# A helical minibinder against an Aquabacterium PEP-CTERM protein

The target was a PEP-CTERM sorting domain-containing protein from Aquabacterium sp., possibly a single domain of it: MAGVIDNGNAVDTLFTSGTHIGVDVSFTSGAPVVLDFVLDADDIAAGVLTFDSIIREIAGGELSPLRLSLVGASFSLAGDATALDGSALSLGGAGNAWTLSPTSATNEAYVGDPFDGGGTDWRISTAGLAEGQGITLTVSQVPEPQSMALLLAGLGLSAAVRRARRS

The starting design was an 83-residue minibinder: NSHIVSMMRMPSNKRDVTKLAVEVMKERNIRKKSTAKKFINELKEEAKDSPMIQKILDIALEKYYEYLEELAAAEGGEGGDDN

A model of the two together, with the target as the first chain:
């Protein structure tokens, strides 16, 4: 782990070790979390990094859809993604950018197997990369188009509708 | 120590409880693996009735050993064999 930009969110990296990335995020704002890694010889020799995470919304709301974005690498396997109630998150995307959408109301999601309960961690390929090379993982909450429509409908006024039409 | 174990029984999952145990050792500025082991063994004795807390404390000790190795490396030790 070369660096963390938490943007006021709580970030814990205790479970990052070796070729495994274990990073837990508790969102207190809508700002993203940015994680920088520098690859070492073991990362290149392994050919793959594993990733798991506990992700929470703690500012009193439900989790919005999550976005996992990589710069400098791609996910070679989308692993498990589950909510607090055990329901699967809906996965969209491929490679270096994935959206994980709760299918029921939840404030907590588990990416991969953070509890070592027989689940499947996500994988990031280091194929074609070199020692000393950086990769960046961004973890964020993004509103779905339906959530934007509901927000504008909730405001219920011509001004809110005019903004949506100009967007 | 009984207060620490009581706090460990309150969290909702073992990963968060592991973080708590590691944070306690950092706050106590434990600098030696033997001191960390002794501390964890005292907590394990206090929590003899909980196999889950036993596993959590084992994981926390392993993570704390890694942290101590990182501290030793950051202090400029080549080879990392300073005891």

Nothing here was measured: the structures and the effects on binding are all computational predictions.

The site combined strands, carrying the target's Asp12, Asp24, Asp52, Ile54 and Arg56, with loops presenting Leu14, Phe15, Pro114 and Phe115. The binder met it mainly through helix 2, where Lys14, Arg15, Asp16, Thr18, Lys19 and Val22 all made contact. Asn13 in the preceding loop and Lys63 on helix 4 completed the interface. A script chose the changes, making each variant from the best design so far.

## The charged face of helix 2

The first variant changed the binder's Lys19 to Arg, Gly76 to Glu and Asp82 to Glu, and was predicted to perform worse than the starting design. Lys19 had formed a salt bridge with the target's Asp24 and lain against Asp12 and Phe15, close to the positive Arg56. The other two positions had no lasting contact. Arginine keeps the charge, but its broad guanidinium group may fit poorly so near another arginine. The variant could not be placed reliably on the target, and the loss cannot be assigned to any one change.

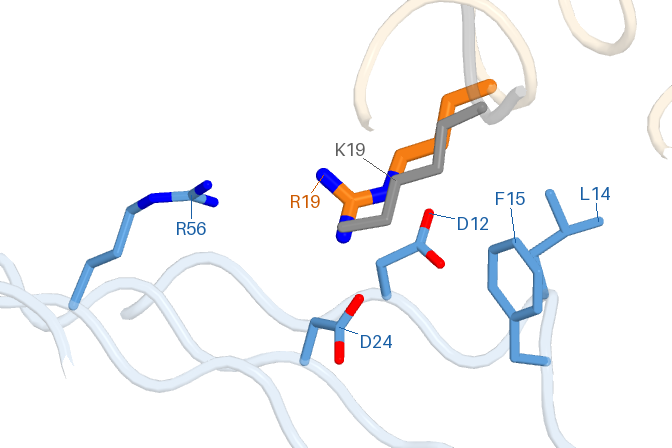
Lys19 to Arg, overlaid on the earlier pose near the target's Asp12, Phe15, Asp24 and Arg56, with the old side chain gray, the new one orange and target residues blue. In every panel, a dashed line is a polar contact in that particular model; the discussion ignores those that don't recur across predictions.

After Asp16 to Trp and Lys63 to Ile, the binder was expected to hold the target far more loosely than the starting design. Asp16 had paired with the target's Arg56, while Lys63 had rested on Leu14 and Phe15. Tryptophan cannot form that salt bridge, and isoleucine, although hydrophobic, lacks the reach of lysine. Either could have contributed, and no clear binding mode emerged.

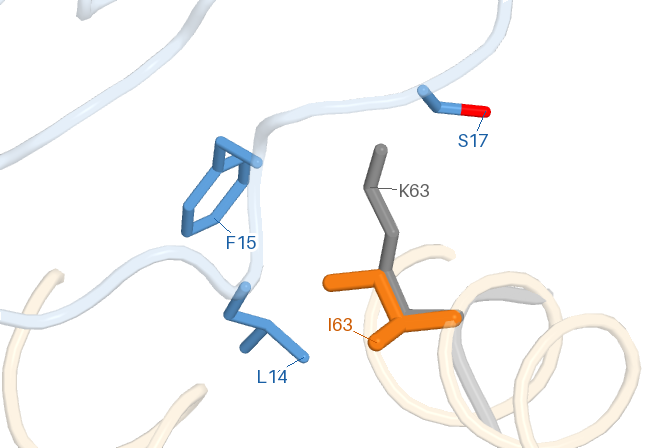
Lys63 to Ile, overlaid on the earlier pose beside the target's Leu14, Phe15 and Ser17.

Bearing Lys19 to Ser alone, the binder was predicted to bind far less strongly. Its position on the target became uncertain. Serine has neither the charge to pair with the target's Asp24 nor the carbon chain to cover Phe15, so Lys19 probably mattered for its charge, its length or both.

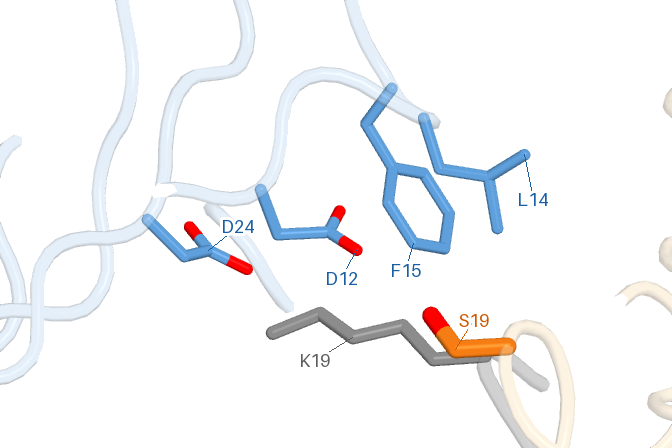
Lys19 to Ser, overlaid on the earlier pose with the target's Asp12, Leu14, Phe15 and Asp24.

The variant carrying Asp16 to Tyr underperformed the starting design in predicted binding. It also lacked a dependable docking geometry. An aromatic ring can stack against arginine, but here that apparently did not make up for the salt bridge to the target's Arg56, and the added bulk may have been awkward too.

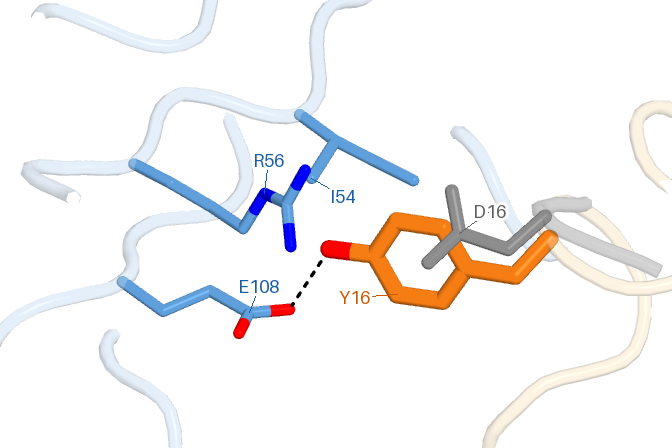
Asp16 to Tyr with the target's Ile54, Arg56 and Glu108.

## Helix 2 and the loop leading into it

Changing the binder's Ser12 to Arg improved predicted binding, and this became the best design so far. Neither side chain at this loop position touched the target consistently, so direct contacts did not explain the gain. Extra positive charge may have suited a largely acidic target.

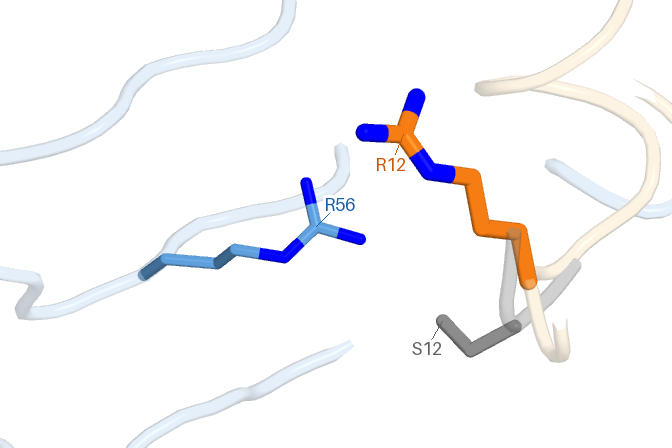
The binder's Ser12 to Arg with the target's Arg56.

Against the target, the variant with Arg15 to Thr and Lys19 to Leu performed far worse in the predictions than the best design so far. Arg15 had formed salt bridges with the target's Asp24 and Asp52, donated a hydrogen bond to the Pro114 backbone, and nestled among Phe15, Ile54, Pro114 and Phe115. Threonine is too short to span that network, and leucine at 19 offered hydrophobic surface but no charge. The target's Asp24 was thus deprived of its partners, a plausible reason why no convincing complex formed.

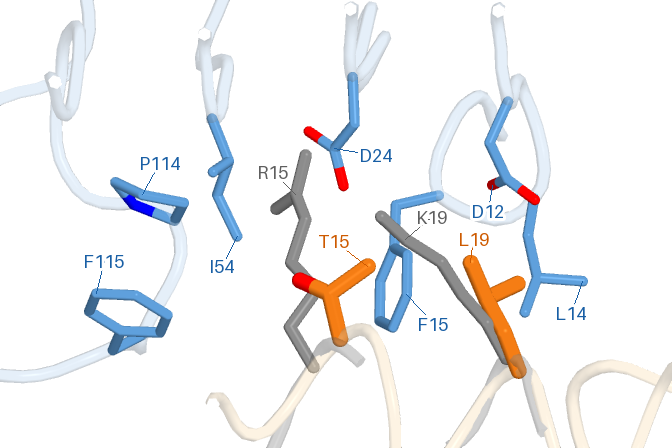
Arg15 to Thr and Lys19 to Leu, overlaid on the earlier pose around the target's Phe15, Asp24, Ile54 and Phe115.

With Lys14 to Arg, Arg15 to Lys and Asp16 to Asn, the modelled hold on the target was far looser. Lys14 had lain along the target's Phe115 and hydrogen-bonded to its backbone. Each change looks conservative, yet lysine at 15 cannot reproduce arginine's planar array of donors, and asparagine removes the charge facing the target's Arg56. The binder had no trustworthy placement, and the three effects could not be separated.

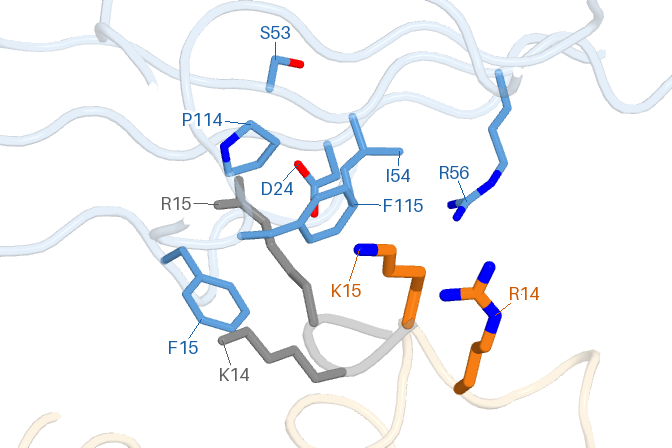
Lys14 to Arg and Arg15 to Lys, overlaid on the earlier pose near the target's Asp24, Ile54, Pro114 and Phe115.

## The helical scaffold and the contact face

Bearing Glu23 to Lys in helix 2 and Ile59 to Thr in helix 4, the binder was predicted to bind more strongly, and both changes were carried forward. Neither position held a persistent contact before or after. The charge reversal again made the binder more positive, but the contacts gave no explanation, and either change could have been responsible.

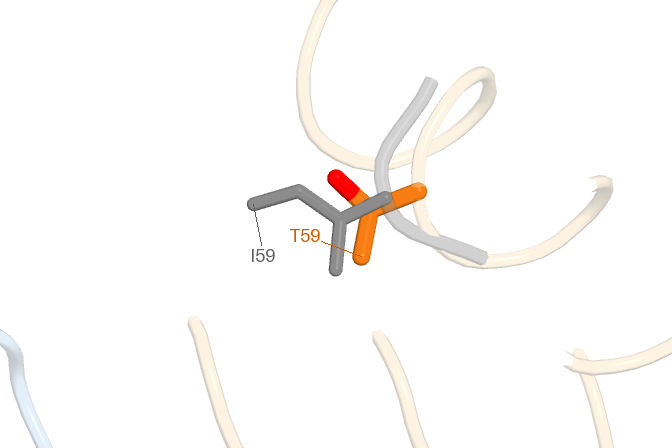
Ile59 to Thr, with no target residue close enough to draw.

A variant combining Asp16 to Leu and Lys19 to Gln fell far short of the best design so far in computed binding. Both changes neutralized a salt-bridging residue, the first opposite the target's Arg56 and the second opposite Asp24. Glutamine retains some length and can hydrogen-bond, yet the binder found no well-defined seat, consistent with a need for complementary charges here.

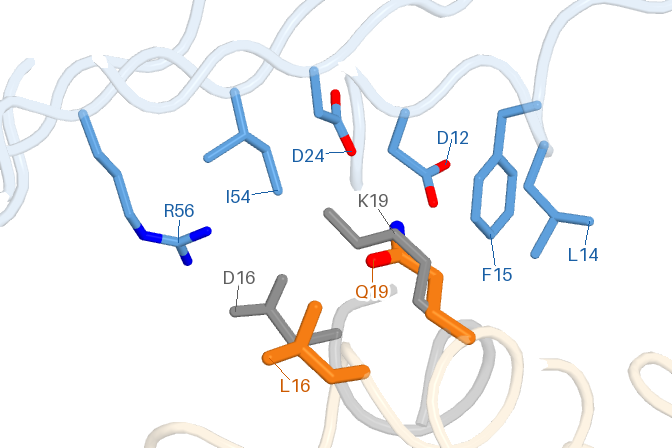
Asp16 to Leu and Lys19 to Gln, overlaid on the earlier pose with the target's Asp12, Asp24, Ile54 and Arg56.

Ser34 to Lys left predicted binding about where it was, and was not kept. This helix 3 position stayed out of the interface with either side chain. Adding positive charge was evidently not enough in itself.

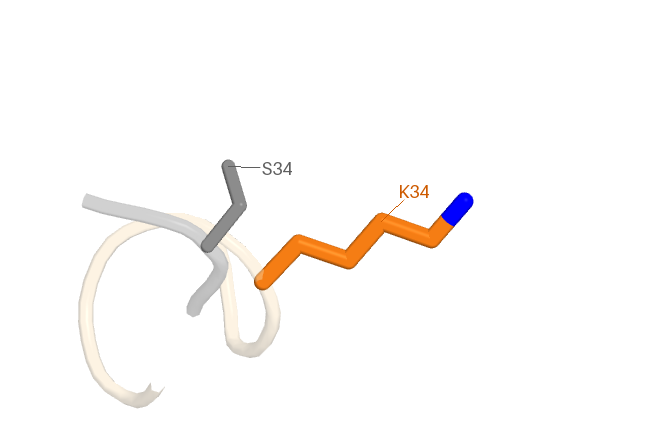
Ser34 to Lys, with no target residue within drawing range.

The variant with the binder's Met10 changed to Gln, Ile56 to Gly and Asp81 to Glu was predicted to perform far better, and became the best design so far. These residues, in helix 1, helix 4 and the tail respectively, made no sustained contact in either form. Elsewhere, however, the binder's Thr59 came to rest on the target's Phe15, while Lys19 lost a contact with Leu14 that it had picked up along the way. Removing the side chain at 56, about a turn from Thr59, might have let helix 4 settle differently, but no variant tested that change alone.

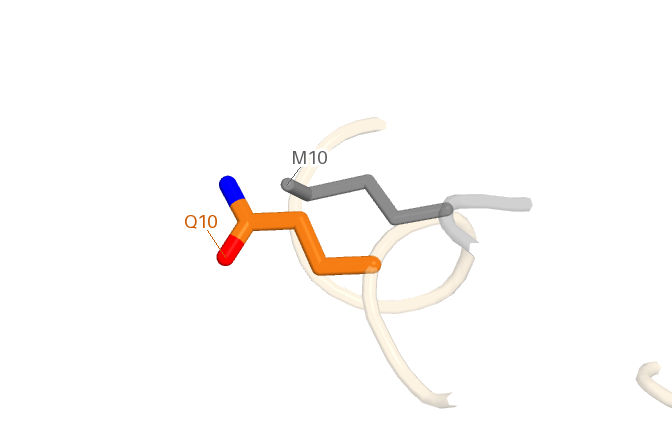
Met10 to Gln, with no target residue near enough to show.

After Val5 to Ile and Met8 to Leu in helix 1, and Val24 to Ile in helix 2, the binder was expected to hold on about as tightly as the best design so far. All three exchanged one hydrophobic side chain for another without engaging the target, and none was retained.

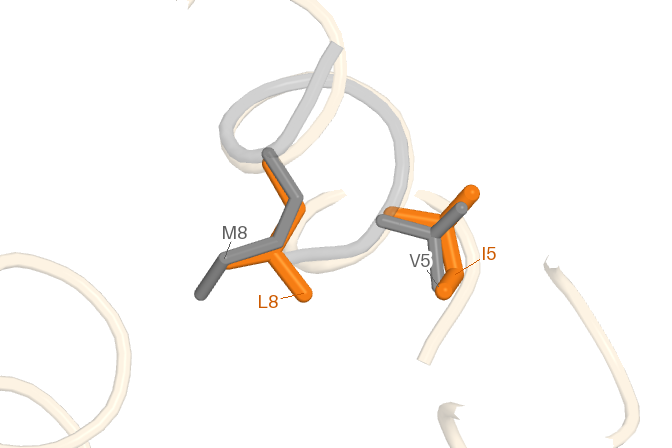
Val5 to Ile and Met8 to Leu, with no target residue close enough to draw.

## Around the target's hydrophobic loops

Bearing Lys14 to Ala and Arg15 to Asn, the binder had far weaker predicted binding. Alanine leaves little to lie against the target's Phe115, and asparagine is too short and uncharged to replace arginine between Asp24, Asp52 and Pro114. The docking became unreliable, as in the other variants that replaced Arg15.

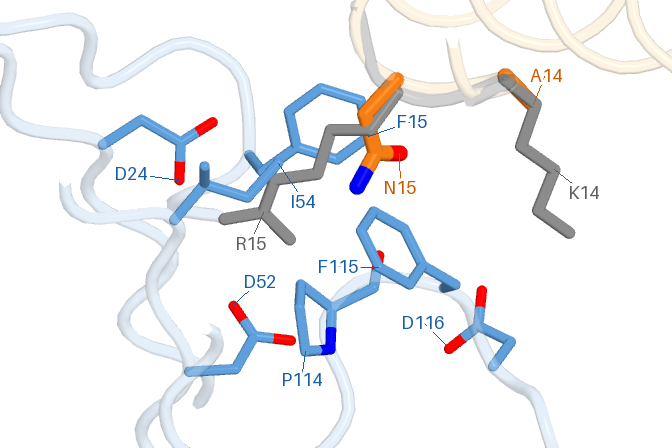
Lys14 to Ala and Arg15 to Asn, overlaid on the earlier pose near the target's Asp24, Asp52, Pro114 and Phe115.

The variant carrying Arg12 to Leu, Lys19 to Arg and Val22 to Ala underperformed the best design so far by a wide predicted margin. By this stage the binder's Arg12 leaned on the target's Leu84, and Val22 still covered Leu14. Both were shortened, while the bulkier arginine again replaced the lysine paired with Asp24. With no credible model of the complex, any of the three could have been to blame.

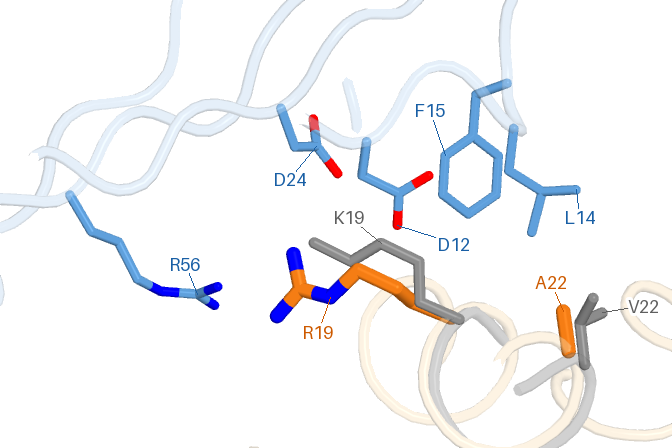
Lys19 to Arg and Val22 to Ala with the target's Leu14, Phe15, Asp24 and Arg56.

Asn13 to Asp, Lys14 to Arg and Val22 to Arg together greatly impaired predicted binding. Asn13 and Lys14 had both touched the target's Phe115, and the binder's orientation was now unresolved. Aspartate at 13 may have been repelled by the target's acidic loop around Phe115, and arginine at 22 put a large charged group where a compact hydrophobe had met Leu14.

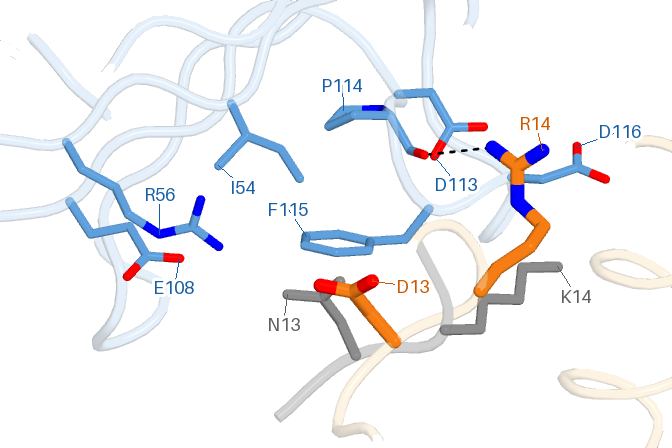
Asn13 to Asp and Lys14 to Arg with the target's Asp113, Pro114, Phe115 and Asp116.

## Helix 3

The Thr35 to Asp variant performed on par with the best design so far in the predictions, and was not carried forward. Like its neighbor at 34, this position did not engage the target before or after, which probably explains why the added charge mattered little.

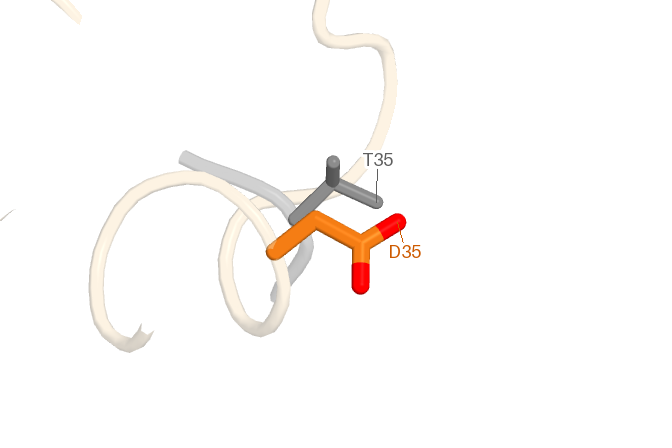
Thr35 to Asp, with no target residue within drawing range.

## What this target wants from a binder

The best design overall carried Met10 to Gln, Ser12 to Arg, Glu23 to Lys, Ile56 to Gly, Ile59 to Thr and Asp81 to Glu: NSHIVSMMRQPRNKRDVTKLAVKVMKERNIRKKSTAKKFINELKEEAKDSPMIQKGLDTALEKYYEYLEELAAAEGGEGGEDN

It was predicted to bind far better than the starting design, with a confidently modelled interface.

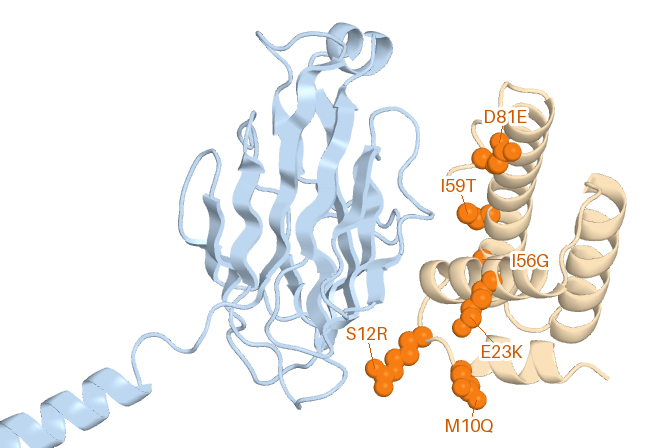
The whole final complex, with the target pale blue, the binder pale orange and side chains that differ from the start as orange spheres.

The predictions favored keeping the charged face of helix 2 intact. That meant arginine at 15 to reach the target's Asp24, Asp52 and Pro114 backbone, aspartate at 16 opposite Arg56, and lysine at 19 to pair with Asp24. Single changes supported the choices at 16 and 19, whereas the case for Arg15 rested on its contacts and on combined changes.

Around that core, the favored design covered the target's hydrophobic loops with polar side chains as well as a compact hydrophobe: Asn13 and Lys14 on Phe115, Thr18 and Thr59 on Phe15, Val22 on Leu14, Lys63 across Leu14 and Phe15, and Arg12 on Leu84.

The predictions argued against neutralizing the salt bridges, shortening the basic side chains or placing aromatics at 16, and even variants exchanging lysine and arginine fared poorly. Every predicted gain came from positions outside the original contacts, so the favored approach was to preserve the contact face and vary its surroundings.